Minibinder design against a Fusobacterium Xre family antitoxin

A tyrosine on one helix of the target offers a binder both an aromatic ring to pack against and a hydroxyl for hydrogen bonding, with serines, lysines and an arginine nearby. The target is the Xre family antitoxin component of a Fusobacterium toxin-antitoxin system. All structures and binding effects here are computed predictions, not experimental measurements.

Target sequence: MINTELLKQKIDSSGYRFSWIAKQLKLSSYGFRKKLNNDTEFKVSEVSKICKILTINDKERDTIFFCKD

Starting binder sequence: MKIKSGKSEAELIALLRILNGLHSMQNSLTDVADFLESEEVGGDLKLAKKLKAEAQKVVESKDKLFAKIESEYPELSADEIVDIGREVANQ

Structure prediction before any mutation:
């Protein structure tokens, strides 16, 4: 389970188009939105890549993607 | 639900059933491809690459269908379409 609000905030502030980010993760926009809304989980490779794209450091990554306790 | 495009709610639900089916197909292709790349089966990397290519064709089809839904139901946001898709999948 991820912190949807924080990740959406990072996406919104990045200046990148949503569809472009999804394409970099090899996802459809539908699929990416499902992961963003906690309907499905991000793969480890997807977390690594989106953090690189959005310039998310290790502390922020842990807060966003490993936010359960 | 606010549908003002002249299209029926039943048509929207049908399109989302198709989209959810394509979503499942993509997941199956990538899951099998990932397994073929694993050490556990001695790996068929050529087949795995082919299946990932097929999964990307499905991604393209999903994006075309999603764009069609957005075009035909302009009163719905992308997030609302996804929410309805979840409700359809849970039926």
């Amino acid at each position: 389970m991820i912190n949807t609000e924080l990740l959406k905030q990072k996406i919104d502030s990045s200046g990148y188009r949503f569809s472009w980010i999804a394409k970099q993760l090899k996802l459809s926009s539908y699929g990416f939105r499902k992961k963003l809304n906690n309907d499905t989980e991000f793969k480890v490779s997807e977390v690594s890549k989106i953090c690189k794209i959005l310039t998310i450091n290790d502390k922020e990554r842990d807060t966003i993607f490993f936010c359960k306790d | 639900m606010k549908i003002k495009s002249g299209k029926s709610e039943a048509e929207l639900i049908a399109l989302l059933r198709i989209l959810n089916g394509l979503h499942s197909m993509q997941n199956s292709l990538t899951d099998v491809a990932d397994f073929l790349e694993s050490e556990e089966v001695g790996g068929d990397l050529k087949l795995a690459k082919k299946l990932k290519a097929e999964a990307q064709k499905v991604v393209e089809s999903k994006d075309k269908l999603f764009a069609k839904i957005e075009s035909e139901y302009p009163e719905l946001s992308a997030d609302e379409i996804v929410d309805i898709g979840r409700e359809v999948a849970n039926q």

The starting binder surrounds that tyrosine, Tyr30, with three helices: Leu19, Phe66 and Val82 rest against it, and Asn20 hydrogen bonds to it. Helix 2 also runs past target Lys26, Ser28 and Ser29, while helix 3 reaches target Arg33 and Asp39. Each mutant is made from and compared with the reference, the best design so far, which is initially the starting binder.

1. Q56K with F66M gives a large predicted loss. In the reference, these helix 2 residues lie against the target, Gln56 on Lys26 and Phe66 on Tyr30. The mutant cannot be placed reliably, so its contacts are unknown. Setting lysine beside lysine and removing an aromatic partner of the tyrosine could both contribute.

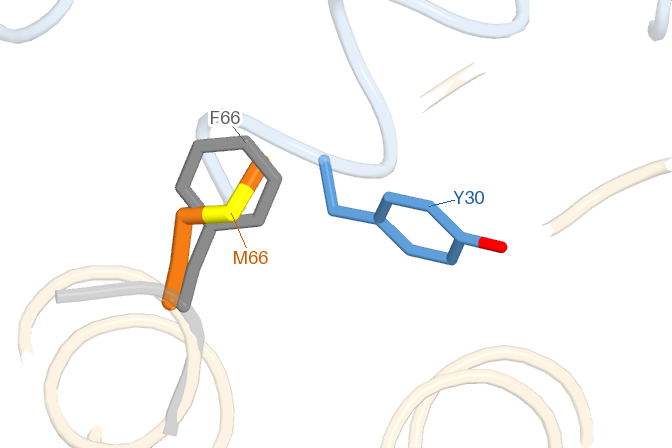
F66M overlaid on the reference pose, with the old side chain in gray, the new one in orange and target Tyr30 in blue. The close-ups each come from a single predicted structure, whose polar contacts are dashed; the text follows the consensus of the predictions, so the two can differ.

2. H23Q, D34G, D63N and R86K together are disfavored by the calculation. In the reference, His23 leans on target Lys34, Asp34 grazes target Lys43, Asp63 meets target Ser28 and the Ser29 backbone, and Arg86 forms a salt bridge with target Asp39. No dependable pose emerges for the mutant. Glycine may destabilize helix 1, but the four effects cannot be separated.

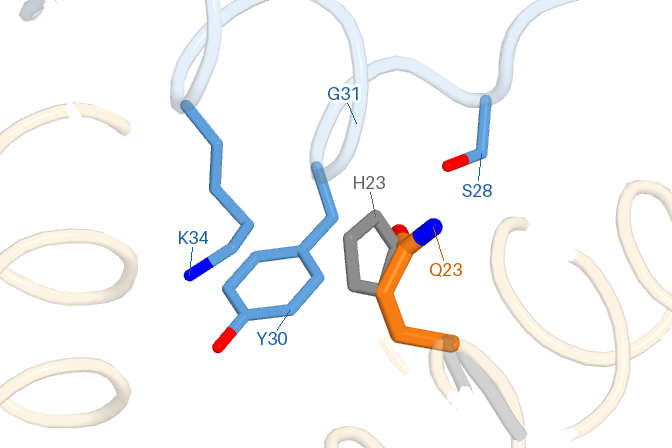
H23Q overlaid on the reference pose, near target Tyr30, Gly31 and Lys34.

3. With H23D and D79E, predicted affinity increases. On helix 1, Asp23 forms a salt bridge with target Lys34, where histidine only packed. On helix 3, Asp79 paired with target Lys8 and Arg33; the longer Glu79 keeps Arg33, gives up Lys8 and hydrogen bonds to target Asn37. Well-placed carboxylates appear to suit this basic stretch, though either replacement could carry the gain. This mutant becomes the reference.

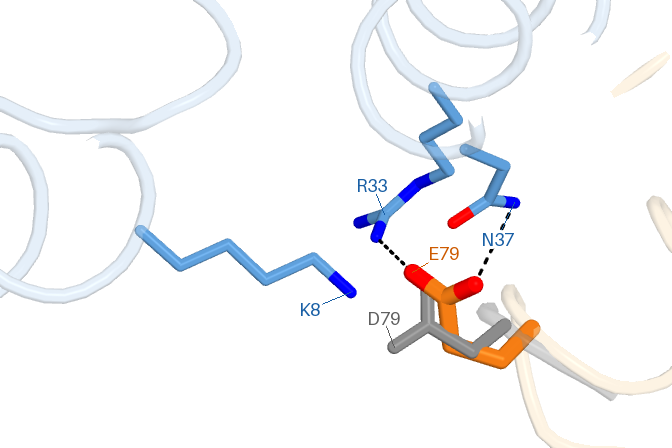
D79E with target Lys8, Arg33 and Asn37.

4. D34M and A78V are predicted to weaken binding greatly. In the new reference, binder Asp34 forms a salt bridge with target Lys43, and Ala78 on helix 3 sits against target Arg33. The mutant's placement is uncertain. Methionine cannot supply the charge, and branched valine may fit the helix or the contact less well than alanine.

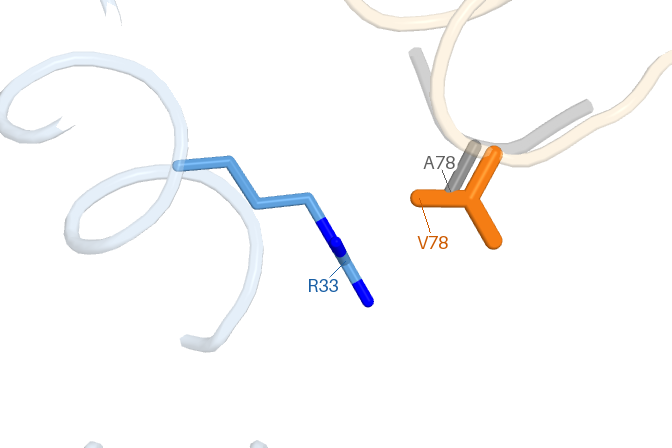
A78V beside target Arg33.

5. Q56W with V82W is strongly disfavored by the calculation. Binder Gln56 touches target Lys26 and hydrogen bonds to its backbone in the reference, while Val82 nestles against target Tyr30 and Arg33. The mutant has no trustworthy pose. One plausible reading is that these sites lack room for tryptophan.

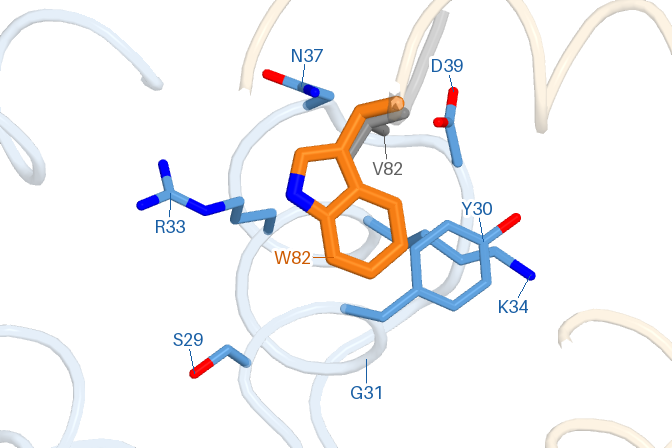
V82W overlaid on the reference pose, among target Tyr30, Arg33, Lys34 and Asn37.

6. With D23H, K62R, F66H and E79I, predicted affinity decreases sharply. The replacements remove the acids that pair with target Lys34 and Arg33, change the lysine that hydrogen bonds to target Ser28, and substitute a smaller, more polar ring for the one on target Tyr30. New contacts cannot be assigned, but the lost charge pairing is a likely contributor.

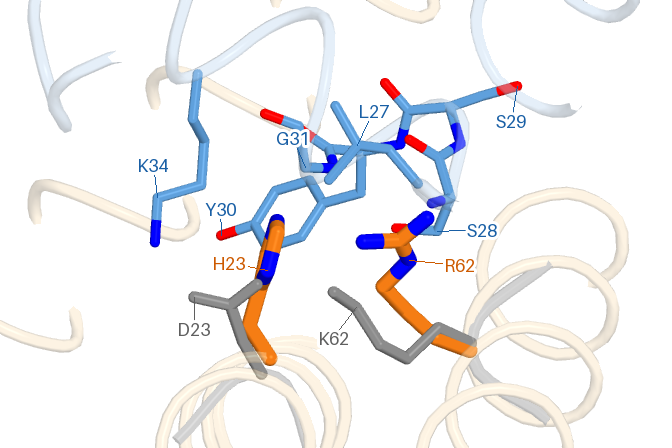
K62R and D23H overlaid on the reference pose, near target Ser28, Tyr30 and Lys34.

7. L19N, T30W, A78Y and G85F produce a large predicted loss. In the reference, Leu19 presses on target Tyr30 and Gly85 just brushes it, while binder Thr30 hydrogen bonds to target Lys43 and Ala78 meets target Arg33. The binding mode is unresolved. Three added aromatic side chains may crowd the interface, and asparagine offers little of leucine's nonpolar surface.

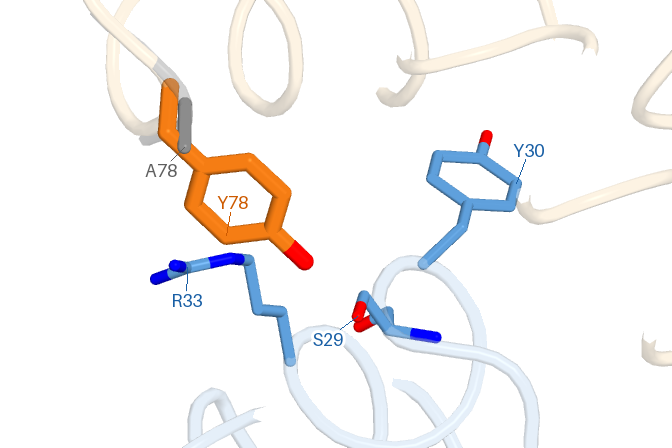
A78Y overlaid on the reference pose, with target Ser29, Tyr30 and Arg33.

8. D34A and E79I are predicted to weaken binding substantially. Binder Asp34 pairs with target Lys43 in the reference, and Glu79 engages target Arg33 and Asn37. Although the mutant cannot be positioned with confidence, neither new side chain can form a salt bridge or hydrogen bond. This suggests that at least one of these acids matters.

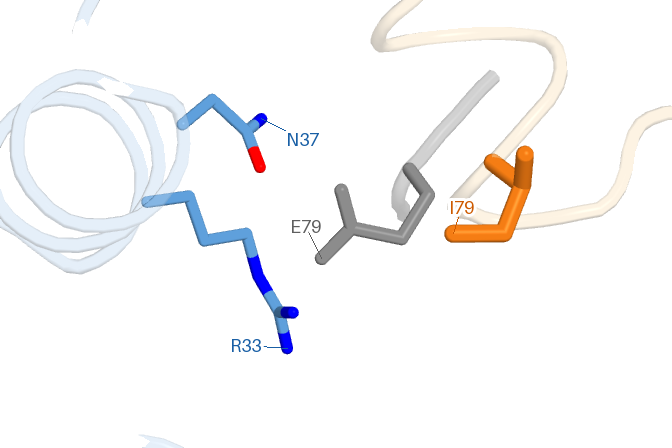
E79I overlaid on the reference pose, beside target Arg33 and Asn37.

9. T30I with V59A is heavily disfavored by the calculation. Binder Thr30 hydrogen bonds to target Lys43 in the reference, and Val59 covers target Ser28. Isoleucine lacks the hydroxyl and alanine has less reach, so either could be costly, but there is no reliable mutant complex to confirm this.

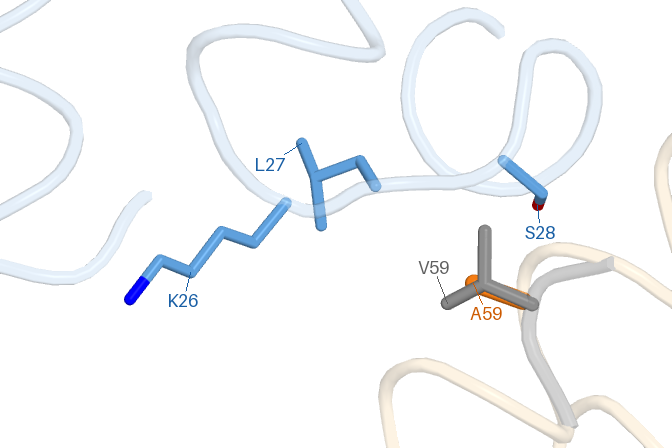
V59A with target Lys26, Leu27 and Ser28.

10. With L19V and R86W, predicted affinity decreases steeply. The reference sets Leu19 against target Tyr30 and Arg86 against target Asp39, with a salt bridge in the latter pair. The mutant's contacts are undetermined. Valine may fall short of the ring, and tryptophan has no positive charge to offer the aspartate.

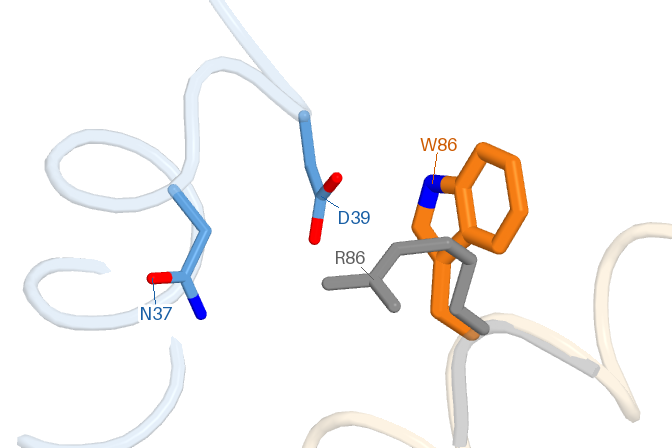
R86W overlaid on the reference pose, near target Asn37 and Asp39.

11. L19M and V59A bring a large predicted loss. Both alter packing residues, Leu19 at target Tyr30 and Val59 at target Ser28, and no clear pose results. V59A also appears in mutant 9, which casts suspicion on the shortened side chain, although a second replacement accompanies it each time.

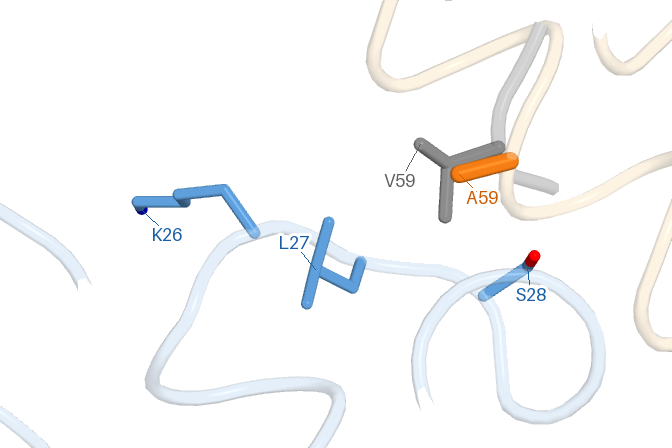
V59A beside the target stretch from Lys26 to Ser28.

12. L19W, F66L, E79D and R86T are strongly disfavored by the calculation. They reshape two partners of target Tyr30, shorten the acid that reaches target Arg33 and Asn37, and remove the charge facing target Asp39. The mutant's geometry is uncertain. Since Asp79 already pairs with Arg33 in the starting complex, the other replacements seem likelier causes.

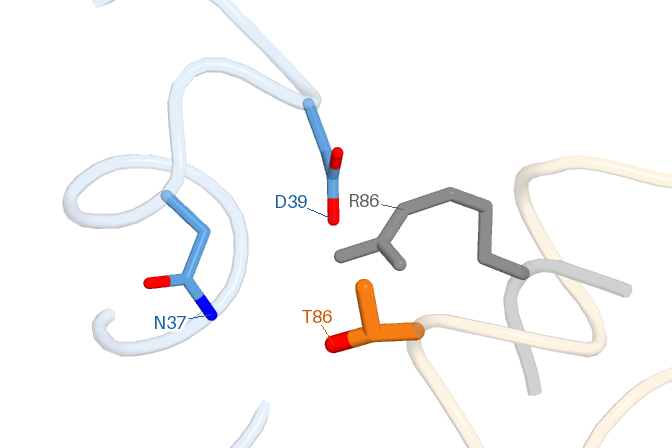
R86T with target Asn37 and Asp39.

13. V59N, K62P, F66E and R86K are predicted to weaken binding. Asn59 trades valine's contact with target Ser28 for packing on Leu27 and a hydrogen bond to the Lys26 backbone. Pro62 still touches target Ser28 but loses lysine's hydrogen bond. Glu66 stays against target Tyr30 and bonds to its backbone, and Lys86 preserves the salt bridge to target Asp39. Elsewhere, binder Asp23 and Ile81 gain contact with target Tyr30, and binder Thr30 with target Lys43, but the Asp34 salt bridge to Lys43 and the Gln56 hydrogen bond to Lys26 disappear. Those losses, perhaps with proline straining helix 2, may outweigh the additions.

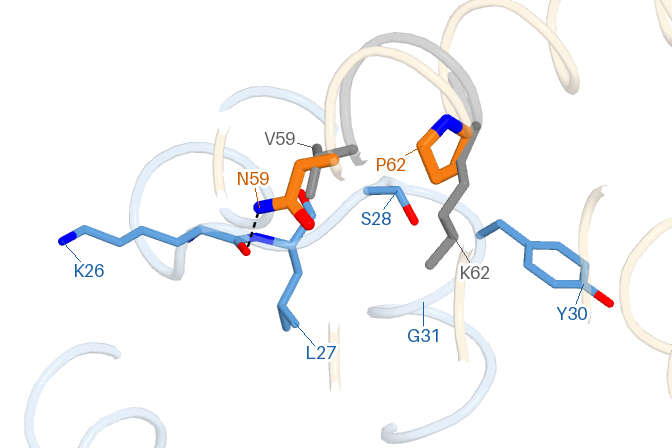
V59N and K62P near target Lys26, Leu27, Ser28 and Tyr30.

14. K62E with G85A gives a large predicted gain. Glu62 touches and hydrogen bonds to target Ser28, as lysine did. Ala85 settles against target Tyr30, which glycine scarcely reached, and binder Asp23 also gains contact with the tyrosine. The added methyl may fill a gap and steady helix 3, while glutamate may better suit the basic surface; neither is tested alone. Both are carried into the new reference.

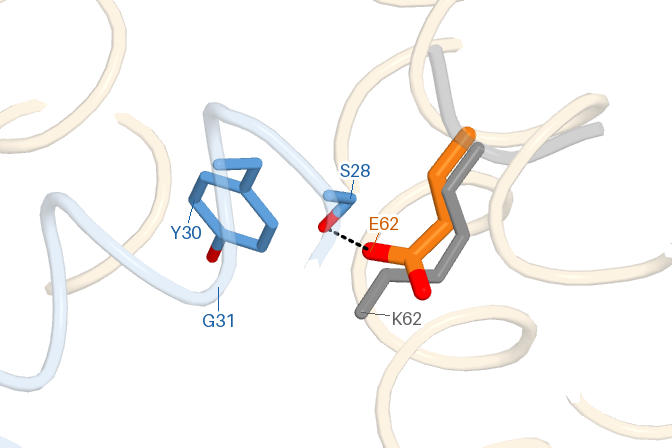
K62E with target Ser28, Tyr30 and Gly31.

15. S24A, N27A, K52R and D63N are predicted to strengthen binding. Binder positions 24 and 52 have no persistent target contact before or after, and Ala27 gives up asparagine's glancing touch on target Lys43. Asn63 retains aspartate's contacts with target Ser28 and the Ser29 backbone, while Val59 newly reaches target Leu27. These contacts do not clearly explain the gain; the alanines may stabilize helix 1. This mutant becomes the reference.

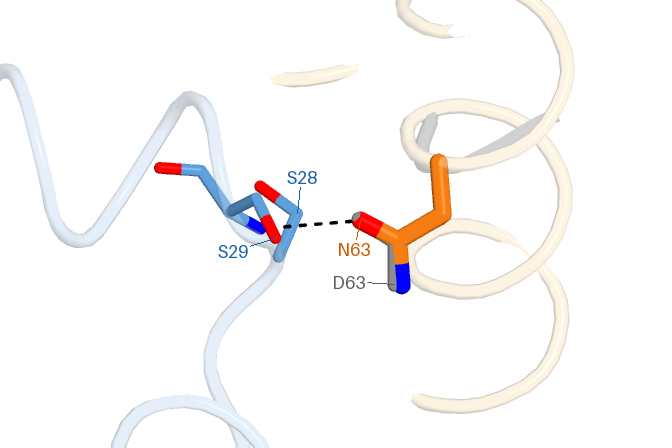
D63N beside target Ser28 and Ser29.

16. With D34Y and A78G, predicted affinity decreases. Binder Tyr34 makes no lasting target contact, where aspartate paired with Lys43. Gly78 only skims target Arg33, on which alanine rested, and Val59 loses its contact with target Leu27. The missing salt bridge and thinner packing plausibly account for the loss, and the reference is kept.

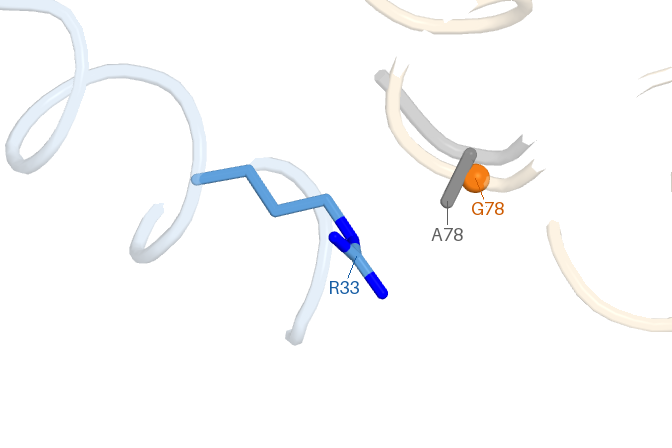
A78G beside target Arg33.

The best design overall is mutant 15, strongly favored by the calculation over the start and with a confidently predicted interface. It carries H23D, S24A, N27A, K52R, K62E, D63N, D79E and G85A.

Final binder sequence: MKIKSGKSEAELIALLRILNGLDAMQASLTDVADFLESEEVGGDLKLAKKLRAEAQKVVESENKLFAKIESEYPELSAEEIVDIAREVANQ

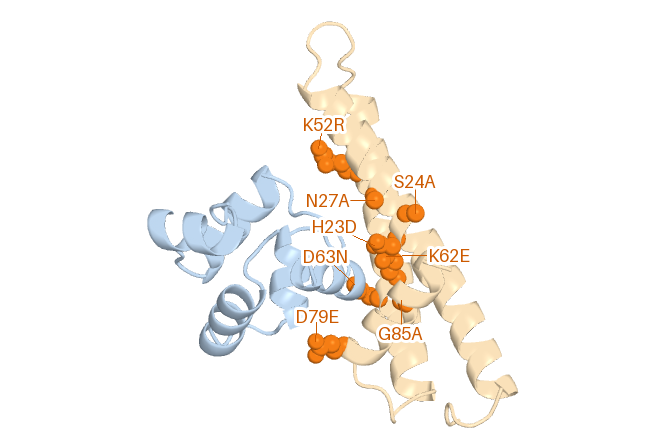
The whole final complex, with the target in pale blue, the binder in pale orange and side chains that differ from the start as orange spheres.

The predictions favor a snug, mostly nonpolar pocket for target Tyr30, built from binder Leu19, Phe66, Val82 and a small Ala85, with Asn20 supplying a hydrogen bond. Around it they favor complementary charges: Asp23 for target Lys34, Asp31 and Asp34 for target Lys43, and Arg86 for target Asp39. Near target Arg33 they favor a compact Ala78 and an acid at 79, although the Glu79 contacts seen earlier are not among those of the final interface. Along the target's Lys26 to Ser29 stretch, they favor Val59 for packing and Gln56, Glu62 and Asn63 for hydrogen bonds.

The predictions argue against neutralizing the salt-bridging residues, putting bulky aromatics at binder positions 78, 82 or 85, reshaping Leu19 or Phe66, trimming Val59 or Ala78, and placing proline in helix 2. Because every mutant combines replacements, these single-position preferences remain inferences.